Scientist: Our target is a Knr4/Smi1-like domain-containing protein from Bacillota, possibly just one domain of it.

Its sequence is: MRTVYEKYMASPIDKGLFCLEHGDITVPYFCYPVNAEPIGFEGCILYCFLPEYGEMVFACNPESCAGQNVYPLAANFGDFIRLILACGTANPVEQIVWMDKRKFEEHMASEEKILTDKQKAAVQQLQRELGLLPMENPFEYVKAIQKGFDGSKIRYSDEYFEVTGREKPS

The starting design, an 80-residue minibinder, is: GPVSRREQRRQEILRRLWRKVVEDVRARYERSIAAGESAYMIRYQRRRLEVAIEIDDAAERGDFDLVDALAAVYMERPLE

Predicted complex (target, then binder):
Amino acid sequence: MRTVYEKYMASPIDKGLFCLEHGDITVPYFCYPVNAEPIGFEGCILYCFLPEYGEMVFACNPESCAGQNVYPLAANFGDFIRLILACGTANPVEQIVWMDKRKFEEHMASEEKILTDKQKAAVQQLQRELGLLPMENPFEYVKAIQKGFDGSKIRYSDEYFEVTGREKPS
Amino acid sequence: GPVSRREQRRQEILRRLWRKVVEDVRARYERSIAAGESAYMIRYQRRRLEVAIEIDDAAERGDFDLVDALAAVYMERPLE
């Protein structure tokens, strides 16, 4: 629901602590869909809504190969927040796309993944402000979103087709 | 052999792409250090920057076979 997104945006929490740095699309990468509505950035990775897909939350990564540059993470923004509450930031949520379950469990168990005190406080504050609970099974949730996804409505730029060599639809 | 007009256009886009990726990832990496983010996050951003620089260098010298090979291998499976 976009109401959760409005509460999130109104929050004074530094969104960079969730790997969702504030920004605008000034010079879009070739794979950014033409009407993407930015949620936040992690370097060149854009987290966004696509109007054709309602409330779904996507990642757009120009670094990806094999033609998977735009992929869904959550059915709606509330669920995206529940994933962040479970995983700490958007980074491990996006990483699920590229991992099997064993790799993800090892990834999350690493002591290098321990959030800083500042990050932990931000997650706790986000949970209090939005009144949402951490996602119970984040890996399975994201994999289910990926499995059923039909990307045919994504509105790519001309540059996307020039880079990938894919045929433009219609 | 001569590069087709279509391939010339692709290469122009890829040069701009990887130059911009380097700029954006470098800035993100520098912010991870300044913010004192986790050891994993700093190492993750550093590896992304190193790979992006290697790809940008290949594009700069016109080695688009290497650009494509590096992008397919290194970026498809993010660092563990």
């Amino acid at each position: 629901m976009r109401t959760v997104y409005e509460k999130y945006m109104a929050s004074p929490i530094d969104k960079g602590l969730f790997c969702l740095e504030h920004g605008d699309i000034t010079v879009p990468y070739f794979c950014y869909p033409v009407n993407a509505e930015p949620i936040g950035f992690e370097g060149c990775i854009l987290y966004c809504f696509l109007p054709e897909y309602g409330e779904m939350v996507f990642a757009c990564n120009p670094e990806s190969c094999a033609g998977q540059n735009v992929y869904p993470l959550a059915a709606n923004f509330g669920d995206f927040i529940r994933l962040i509450l479970a995983c700490g930031t958007a980074n491990p949520v996006e990483q699920i796309v590229w991992m099997d379950k064993r790799k993800f469990e090892e990834h999350m168990a690493s002591e290098e993944k321990i959030l800083t005190d500042k990050q932990k406080a931000a997650v706790q504050q986000l949970q209090r402000e939005l009144g949402l609970l951490p996602m119970e099974n984040p890996f399975e949730y994201v994999k289910a979103i990926q499995k059923g996804f039909d990307g045919s409505k994504i509105r790519y730029s001309d540059e996307y087709f020039e880079v990938t060599g894919r045929e433009k639809p219609s | 052999g001569p590069v087709s007009r279509r391939e010339q256009r692709r290469q122009e886009i890829l040069r701009r792409l990887w130059r911009k990726v380097v700029e954006d990832v470098r800035a993100r990496y520098e912010r991870s250090i300044a913010a004192g983010e986790s050891a994993y996050m700093i190492r993750y951003q550093r590896r992304r920057l190193e790979v992006a620089i290697e790809i940008d260098d290949a594009a700069e010298r016109g080695d688009f076979d290497l650009v494509d090979a590096l992008a397919a291998v290194y970026m498809e499976r993010p660092l563990e």

What is the site like?

Colleague: It spans helices, loops and some strand, mixing many glutamates with aromatic and other nonpolar residues. The structures and outcomes are all computed, not measured, with each effect derived by comparing predicted interfaces.

Scientist: Is the D24L, Y44F, A72G variant a stronger or weaker binder than the start?

Colleague: Far weaker, by prediction. In the start, binder Asp24 hydrogen-bonds to target Tyr29 and rests against Gly43 and Cys44, while binder Tyr44 and Ala72 only graze the target. Leucine cannot make that bond, a plausible cause, but the variant cannot be placed reliably and no mutation is isolated.

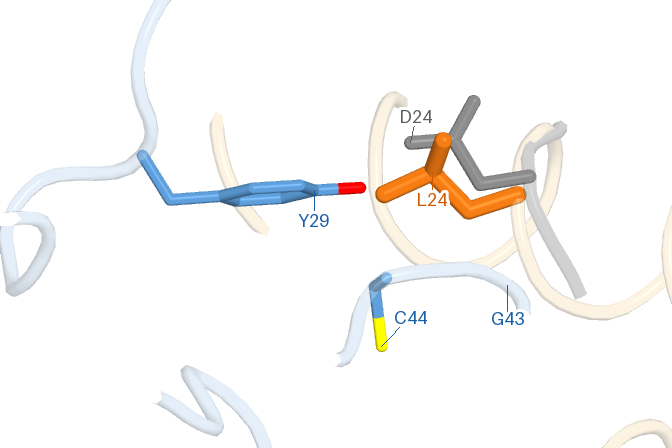
D24L laid onto the earlier pose near target Tyr29, Gly43 and Cys44, with the old side chain gray, the new one orange and target residues blue. These views use one predicted model apiece and draw its polar contacts as dashes; only those that persist from model to model count as bonds in the text.

Scientist: How do R6Y, V21S and E80N alter recognition of the target?

Colleague: Predicted recognition worsens. Binder Tyr6 gains a hydrogen bond to target Glu162's backbone, and position 80 loses only a marginal contact. Binder Ser21 keeps its backbone bond to target Tyr29 and bonds to Glu63, but gives up valine's packing against both. The new bonds may not repay that loss.

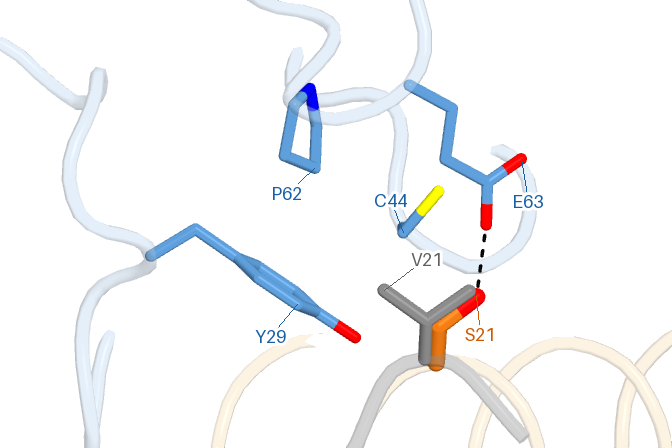
V21S with target Tyr29, Cys44, Pro62 and Glu63.

Scientist: Relative to the start, is R9D tighter or looser?

Colleague: Much looser, as modelled. Arg9, in the binder's first helix, forms salt bridges with target Glu159 and Glu162. Aspartate removes them and puts a negative charge beside Glu162, probably turning attraction into repulsion.

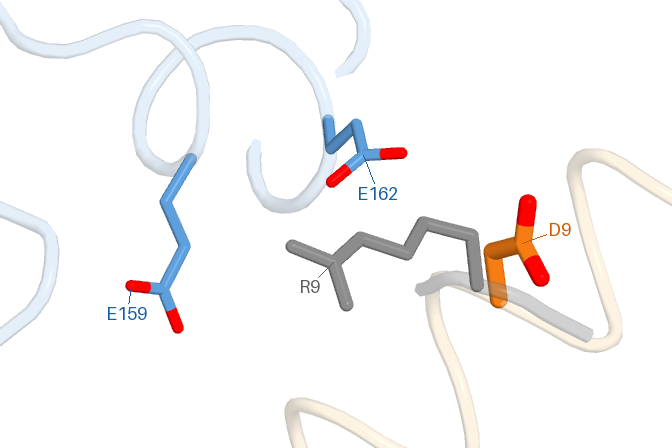
R9D with target Glu159 and Glu162.

Scientist: Should I expect Y44I with R48G to boost binding?

Colleague: No, expect a large decline. In the binder's second helix, Arg48's salt bridge to target Glu63 disappears, as does Gln45's hydrogen bond to target Glu42. Binder Tyr44 has little contact to lose, so the missing arginine is the likelier cause, though glycine may also loosen the helix.

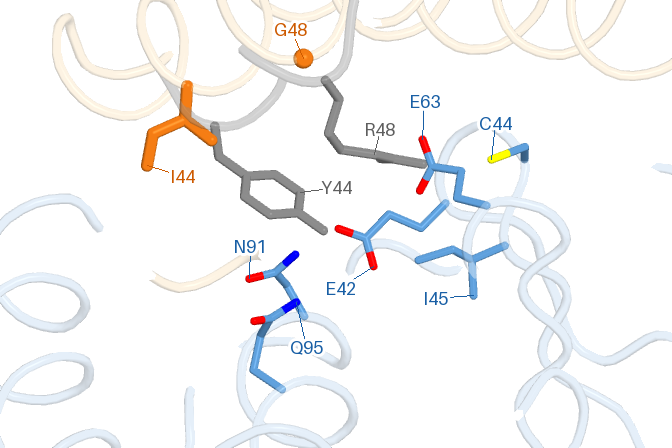
R48G and Y44I with target Glu42, Glu63, Asn91 and Gln95.

Scientist: Is Q45K a stronger or weaker binder than the start?

Colleague: Weaker in the prediction. Binder Gln45 hydrogen-bonds to target Glu42, whereas lysine finds no lasting partner. Binder Arg28 gains a salt bridge to that glutamate, but the bridges from binder Arg9 to target Glu159 and binder Arg48 to target Glu63 go. Extra positive charge apparently isn't enough, even at an acidic site.

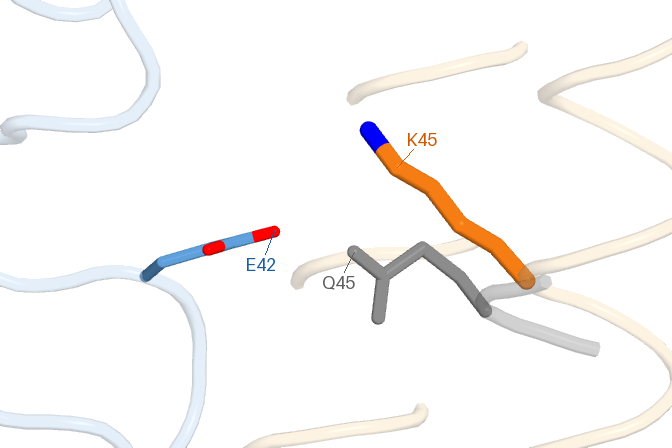
Q45K with target Glu42.

Scientist: How do Y40K and M75W alter recognition?

Colleague: Predicted recognition improves, making this the best design so far. Binder Tyr40 lies against target His107, Glu112 and Lys113; lysine instead hydrogen-bonds to His107's side chain and backbone. In the third helix, binder Trp75 contacts target Ser64 and Trp98, where methionine meets Glu63 and Ser64. Binder Ser38 also bonds to target Ile114's backbone, and binder Arg28 forms a salt bridge with target Glu42. Either mutation could be responsible, and both carry forward.

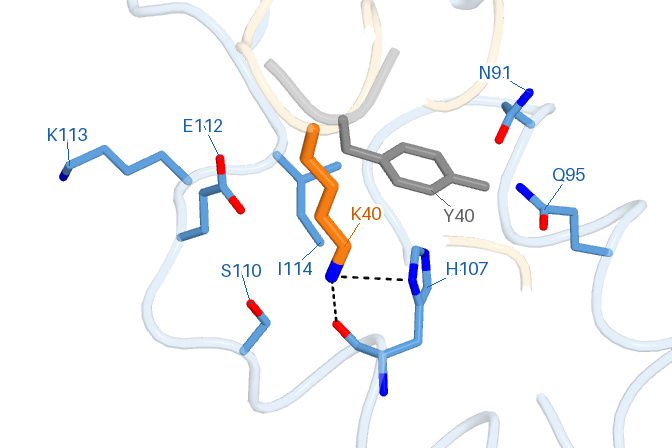
Y40K with target His107, Ser110, Glu112 and Lys113.

Scientist: Relative to that design, is the D24L, R28N, W75M variant tighter or looser?

Colleague: Far looser, by prediction. Binder Leu24 lacks aspartate's bond to target Tyr29, and the short, neutral Asn28 loses the salt bridge to target Glu42. Binder Met75 still reaches target Ser64 and Trp98, so the first-helix losses look more important, though the whole binder also shifts.

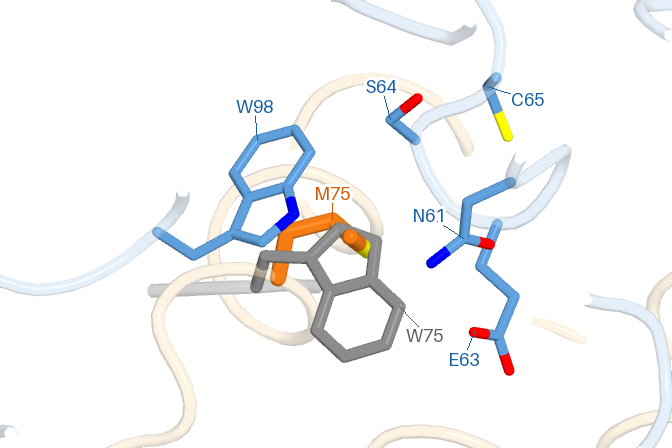
W75M with target Glu63, Ser64 and Trp98.

Scientist: Should I expect S38F to boost binding?

Colleague: No, expect a steep decline. Ser38, in a binder loop, hydrogen-bonds to the backbone of target Lys113 and Ile114. Phenylalanine touches both, plus Glu111, but loses the bonds. This exposed backbone seems to favor a small polar partner over bulk.

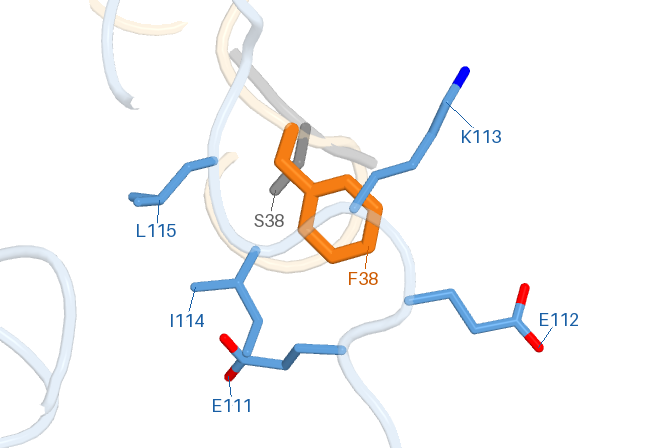
S38F with target Glu111, Lys113 and Ile114.

Scientist: Is Y44H with R48E stronger or weaker than the best design so far?

Colleague: It is predicted to be far weaker. Beforehand, binder Tyr44 leans on target Gln95, and binder Arg48 pairs with target Glu63 and bonds to Glu42's backbone. A glutamate would probably be repelled there, but without a trustworthy pose the new contacts are unknown.

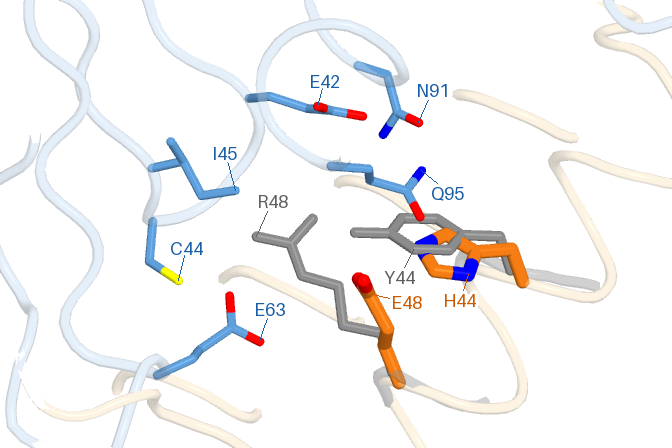
R48E and Y44H laid onto the earlier pose, with target Glu42, Glu63 and Gln95.

Scientist: How do V21F, M41T and L79Y alter recognition?

Colleague: Modelled recognition worsens sharply. Binder Phe21 packs against target Glu63 instead of Tyr29, binder Thr41 loses methionine's contact with target Asn91, and binder Tyr79 only brushes target Gln95. The binder moves, and its Arg28 parts from target Glu42. This trial alone cannot apportion the blame.

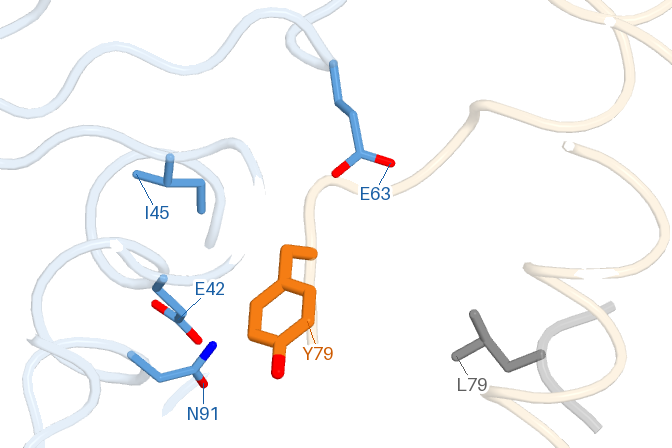
L79Y, with the old binder laid onto the new pose and target Glu42, Ile45, Glu63 and Asn91 drawn.

Scientist: Is L79Y alone tighter or looser?

Colleague: Neither; predicted affinity roughly matches the best design so far, so leucine stays. Binder Tyr79 keeps leucine's contacts with target Gln95 and Met99 and adds His107. That points to V21F, M41T or the combination as the previous trial's problem.

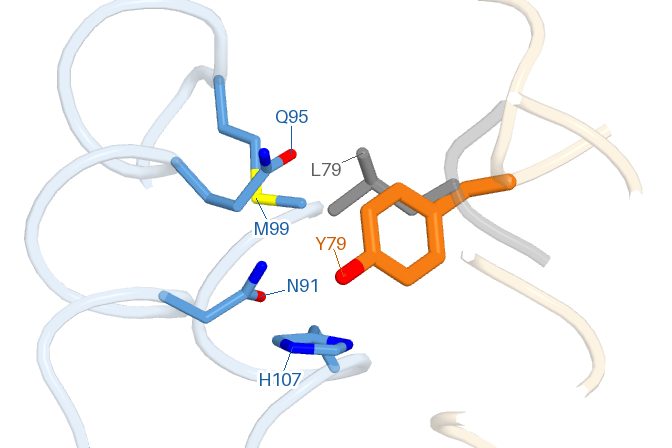
L79Y with target Gln95, Met99 and His107.

Scientist: Should I expect L17H to boost binding?

Colleague: Yes, a boost is predicted, and it carries forward. Like leucine, binder His17 sits against target Tyr29 and Phe30, but it also reaches Pro62 and Cys65 and hydrogen-bonds to Pro62's backbone. Binder Ile13, Leu14 and Trp18 gain packing too, while Lys20 and Leu79 lose some. A better seating of this stretch of the first helix may explain the gain.

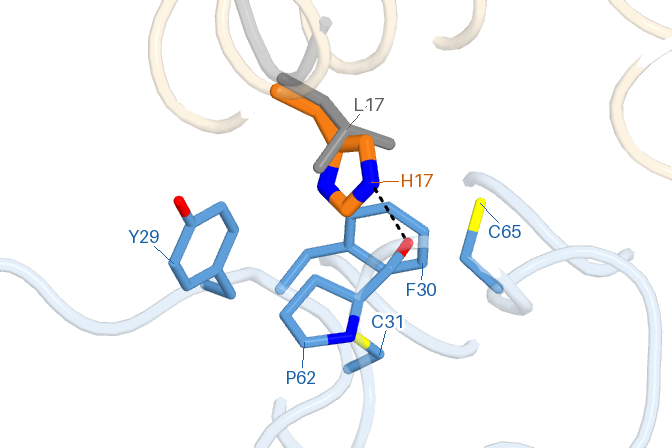
L17H with target Tyr29, Phe30, Pro62 and Cys65.

Scientist: Is P78I stronger or weaker than that design?

Colleague: Neither, about on par in the prediction, so it isn't kept. Neither residue at binder position 78 holds a contact with the target. Nearby, binder Leu79 gains target Trp98 and Met99, while binder Trp75 loses target Ser64.

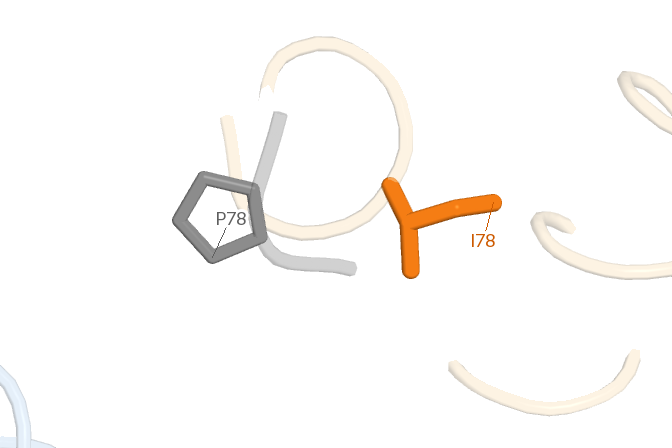
P78I, with the old binder laid onto the new pose and no target residue close enough to draw.

Scientist: How do A27E and Y74I alter recognition?

Colleague: Predicted recognition is essentially unchanged, and neither is kept. Binder position 27 makes no persistent contact either way. Binder Ile74 still touches target Glu63 but lacks tyrosine's hydrogen bond to it, suggesting that bond is dispensable.

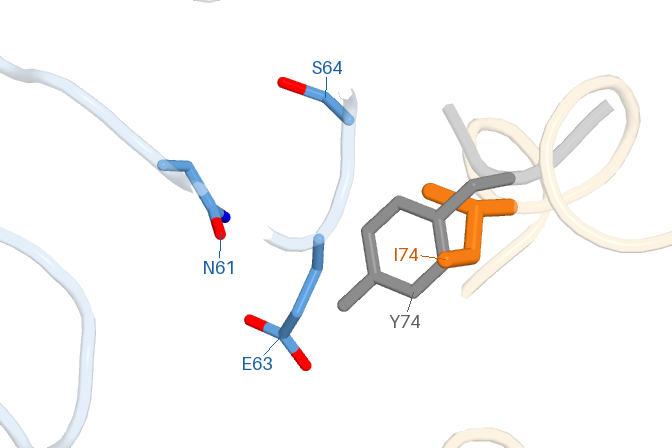
Y74I with target Asn61, Glu63 and Ser64.

Scientist: Is R6K with K20H tighter or looser?

Colleague: Neither; computed affinity is about level, so the best design so far stands. Binder position 6 is peripheral. Binder His20 keeps lysine's packing and backbone hydrogen bond with target Tyr29 and adds contact with Val27. A backbone bond needs no particular side chain, which may explain the tolerance.

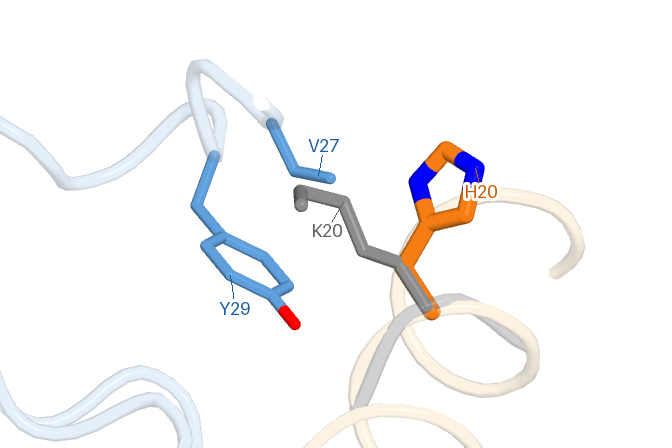
K20H with target Val27 and Tyr29.

Scientist: Should I expect L14F with K20Q to boost binding?

Colleague: No, expect a decline. Binder Gln20 preserves the contacts with target Tyr29, but binder Phe14 meets target Cys65 instead of leucine's partners, Phe30 and Val163. Binder Arg9 loses its bridge to target Glu159, and binder His17 bonds to that glutamate rather than target Pro62. The bulkier ring is the likelier culprit, though it isn't isolated.

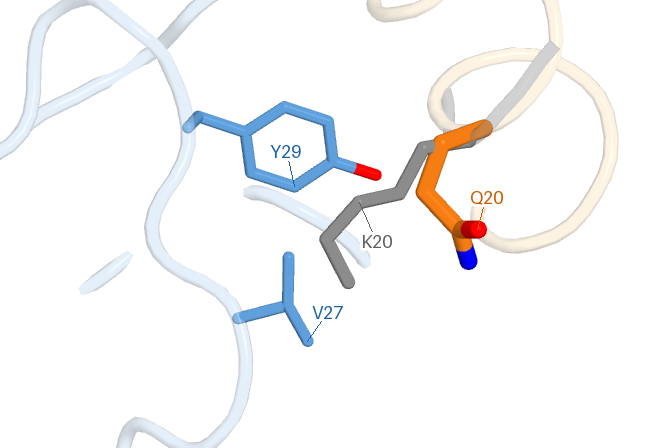
K20Q with target Val27 and Tyr29.

Scientist: Is the W18Y, A39G, K40R variant stronger or weaker?

Colleague: Neither, about on par as modelled, so none is kept. Binder Arg40 preserves lysine's hydrogen bonds to target His107. Binder Tyr18 trades packing against target Glu63 for a bond to Cys65's backbone, and binder Ala39 has little contact to lose.

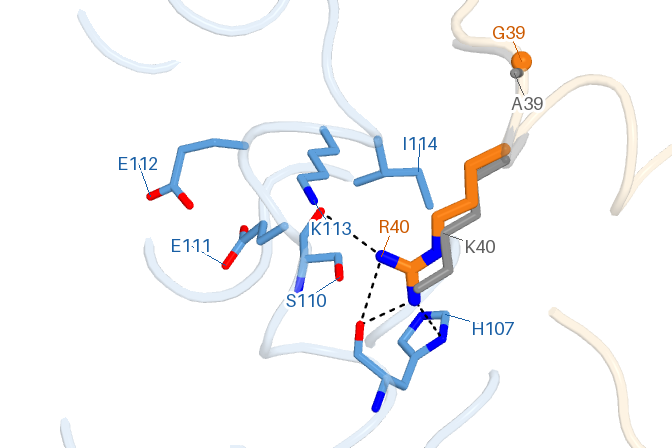
K40R and A39G with target His107, Glu112 and Ile114.

Scientist: How do H17A, W75M and P78V alter recognition?

Colleague: Predicted recognition improves, and all three are kept. Binder Ala17 retains only target Phe30 among histidine's partners. Binder Met75, like tryptophan, contacts target Ser64 and Trp98, and binder Val78 has no stable partner. Elsewhere, binder Arg9, Lys20 and Val21 gain packing against target Glu162, Val27 and Cys44, respectively. Alanine and the removal of proline might favor the helices, but the contacts don't clearly explain the gain.

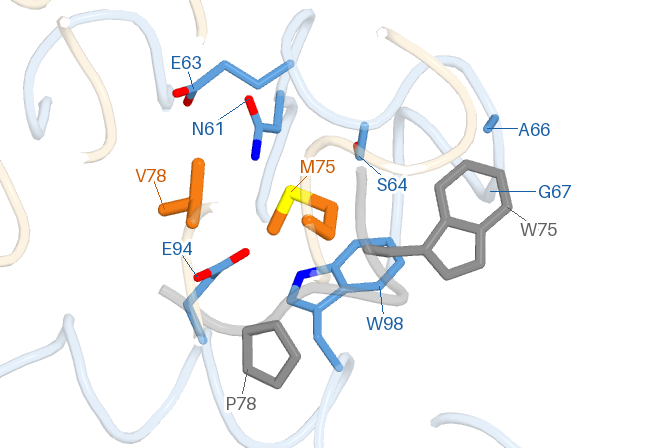
W75M and P78V with target Glu63, Ser64 and Trp98.

Scientist: Which design is best overall?

Colleague: That one, which is predicted to bind far better than the start. Its net mutations are L17A, Y40K and P78V.

Its sequence is: GPVSRREQRRQEILRRAWRKVVEDVRARYERSIAAGESAKMIRYQRRRLEVAIEIDDAAERGDFDLVDALAAVYMERVLE

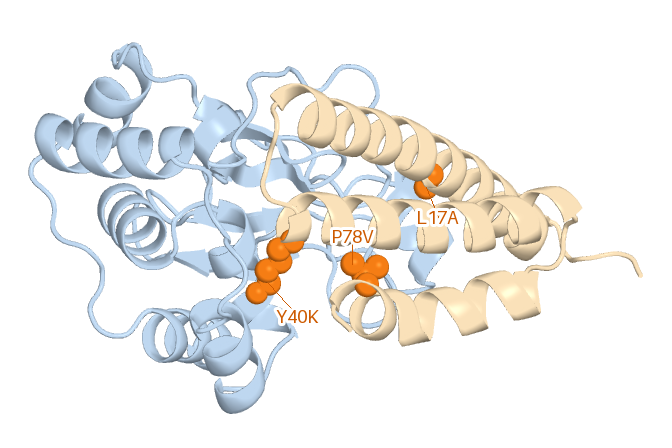
The whole final complex, with the target pale blue, the binder pale orange and side chains that differ from the start as orange spheres.

Scientist: So what does this target want from a binder?

Colleague: The predictions favor well-placed positive charges: binder Arg9, Arg28 and Arg48 facing target Glu162, Glu42 and Glu63, respectively. They also favor specific hydrogen bonds: binder Asp24 to target Tyr29, a small serine at 38 to the target backbone, lysine or arginine at 40 to target His107, and glutamine at 45 to target Glu42.

For packing, they favor aliphatic residues at binder positions 13, 14 and 21, against target Tyr29, Phe30 and Val163. Binder position 17 can take histidine or alanine, and 75 methionine or tryptophan, while 20, 74, 78 and 79 tolerate some change.

They argue against aspartate at binder position 9, phenylalanine at 38 and lysine at 45. Less certainly, because those mutations come in groups, they also disfavor replacing binder Val21, Asp24, Arg28 or Arg48, or enlarging Leu14.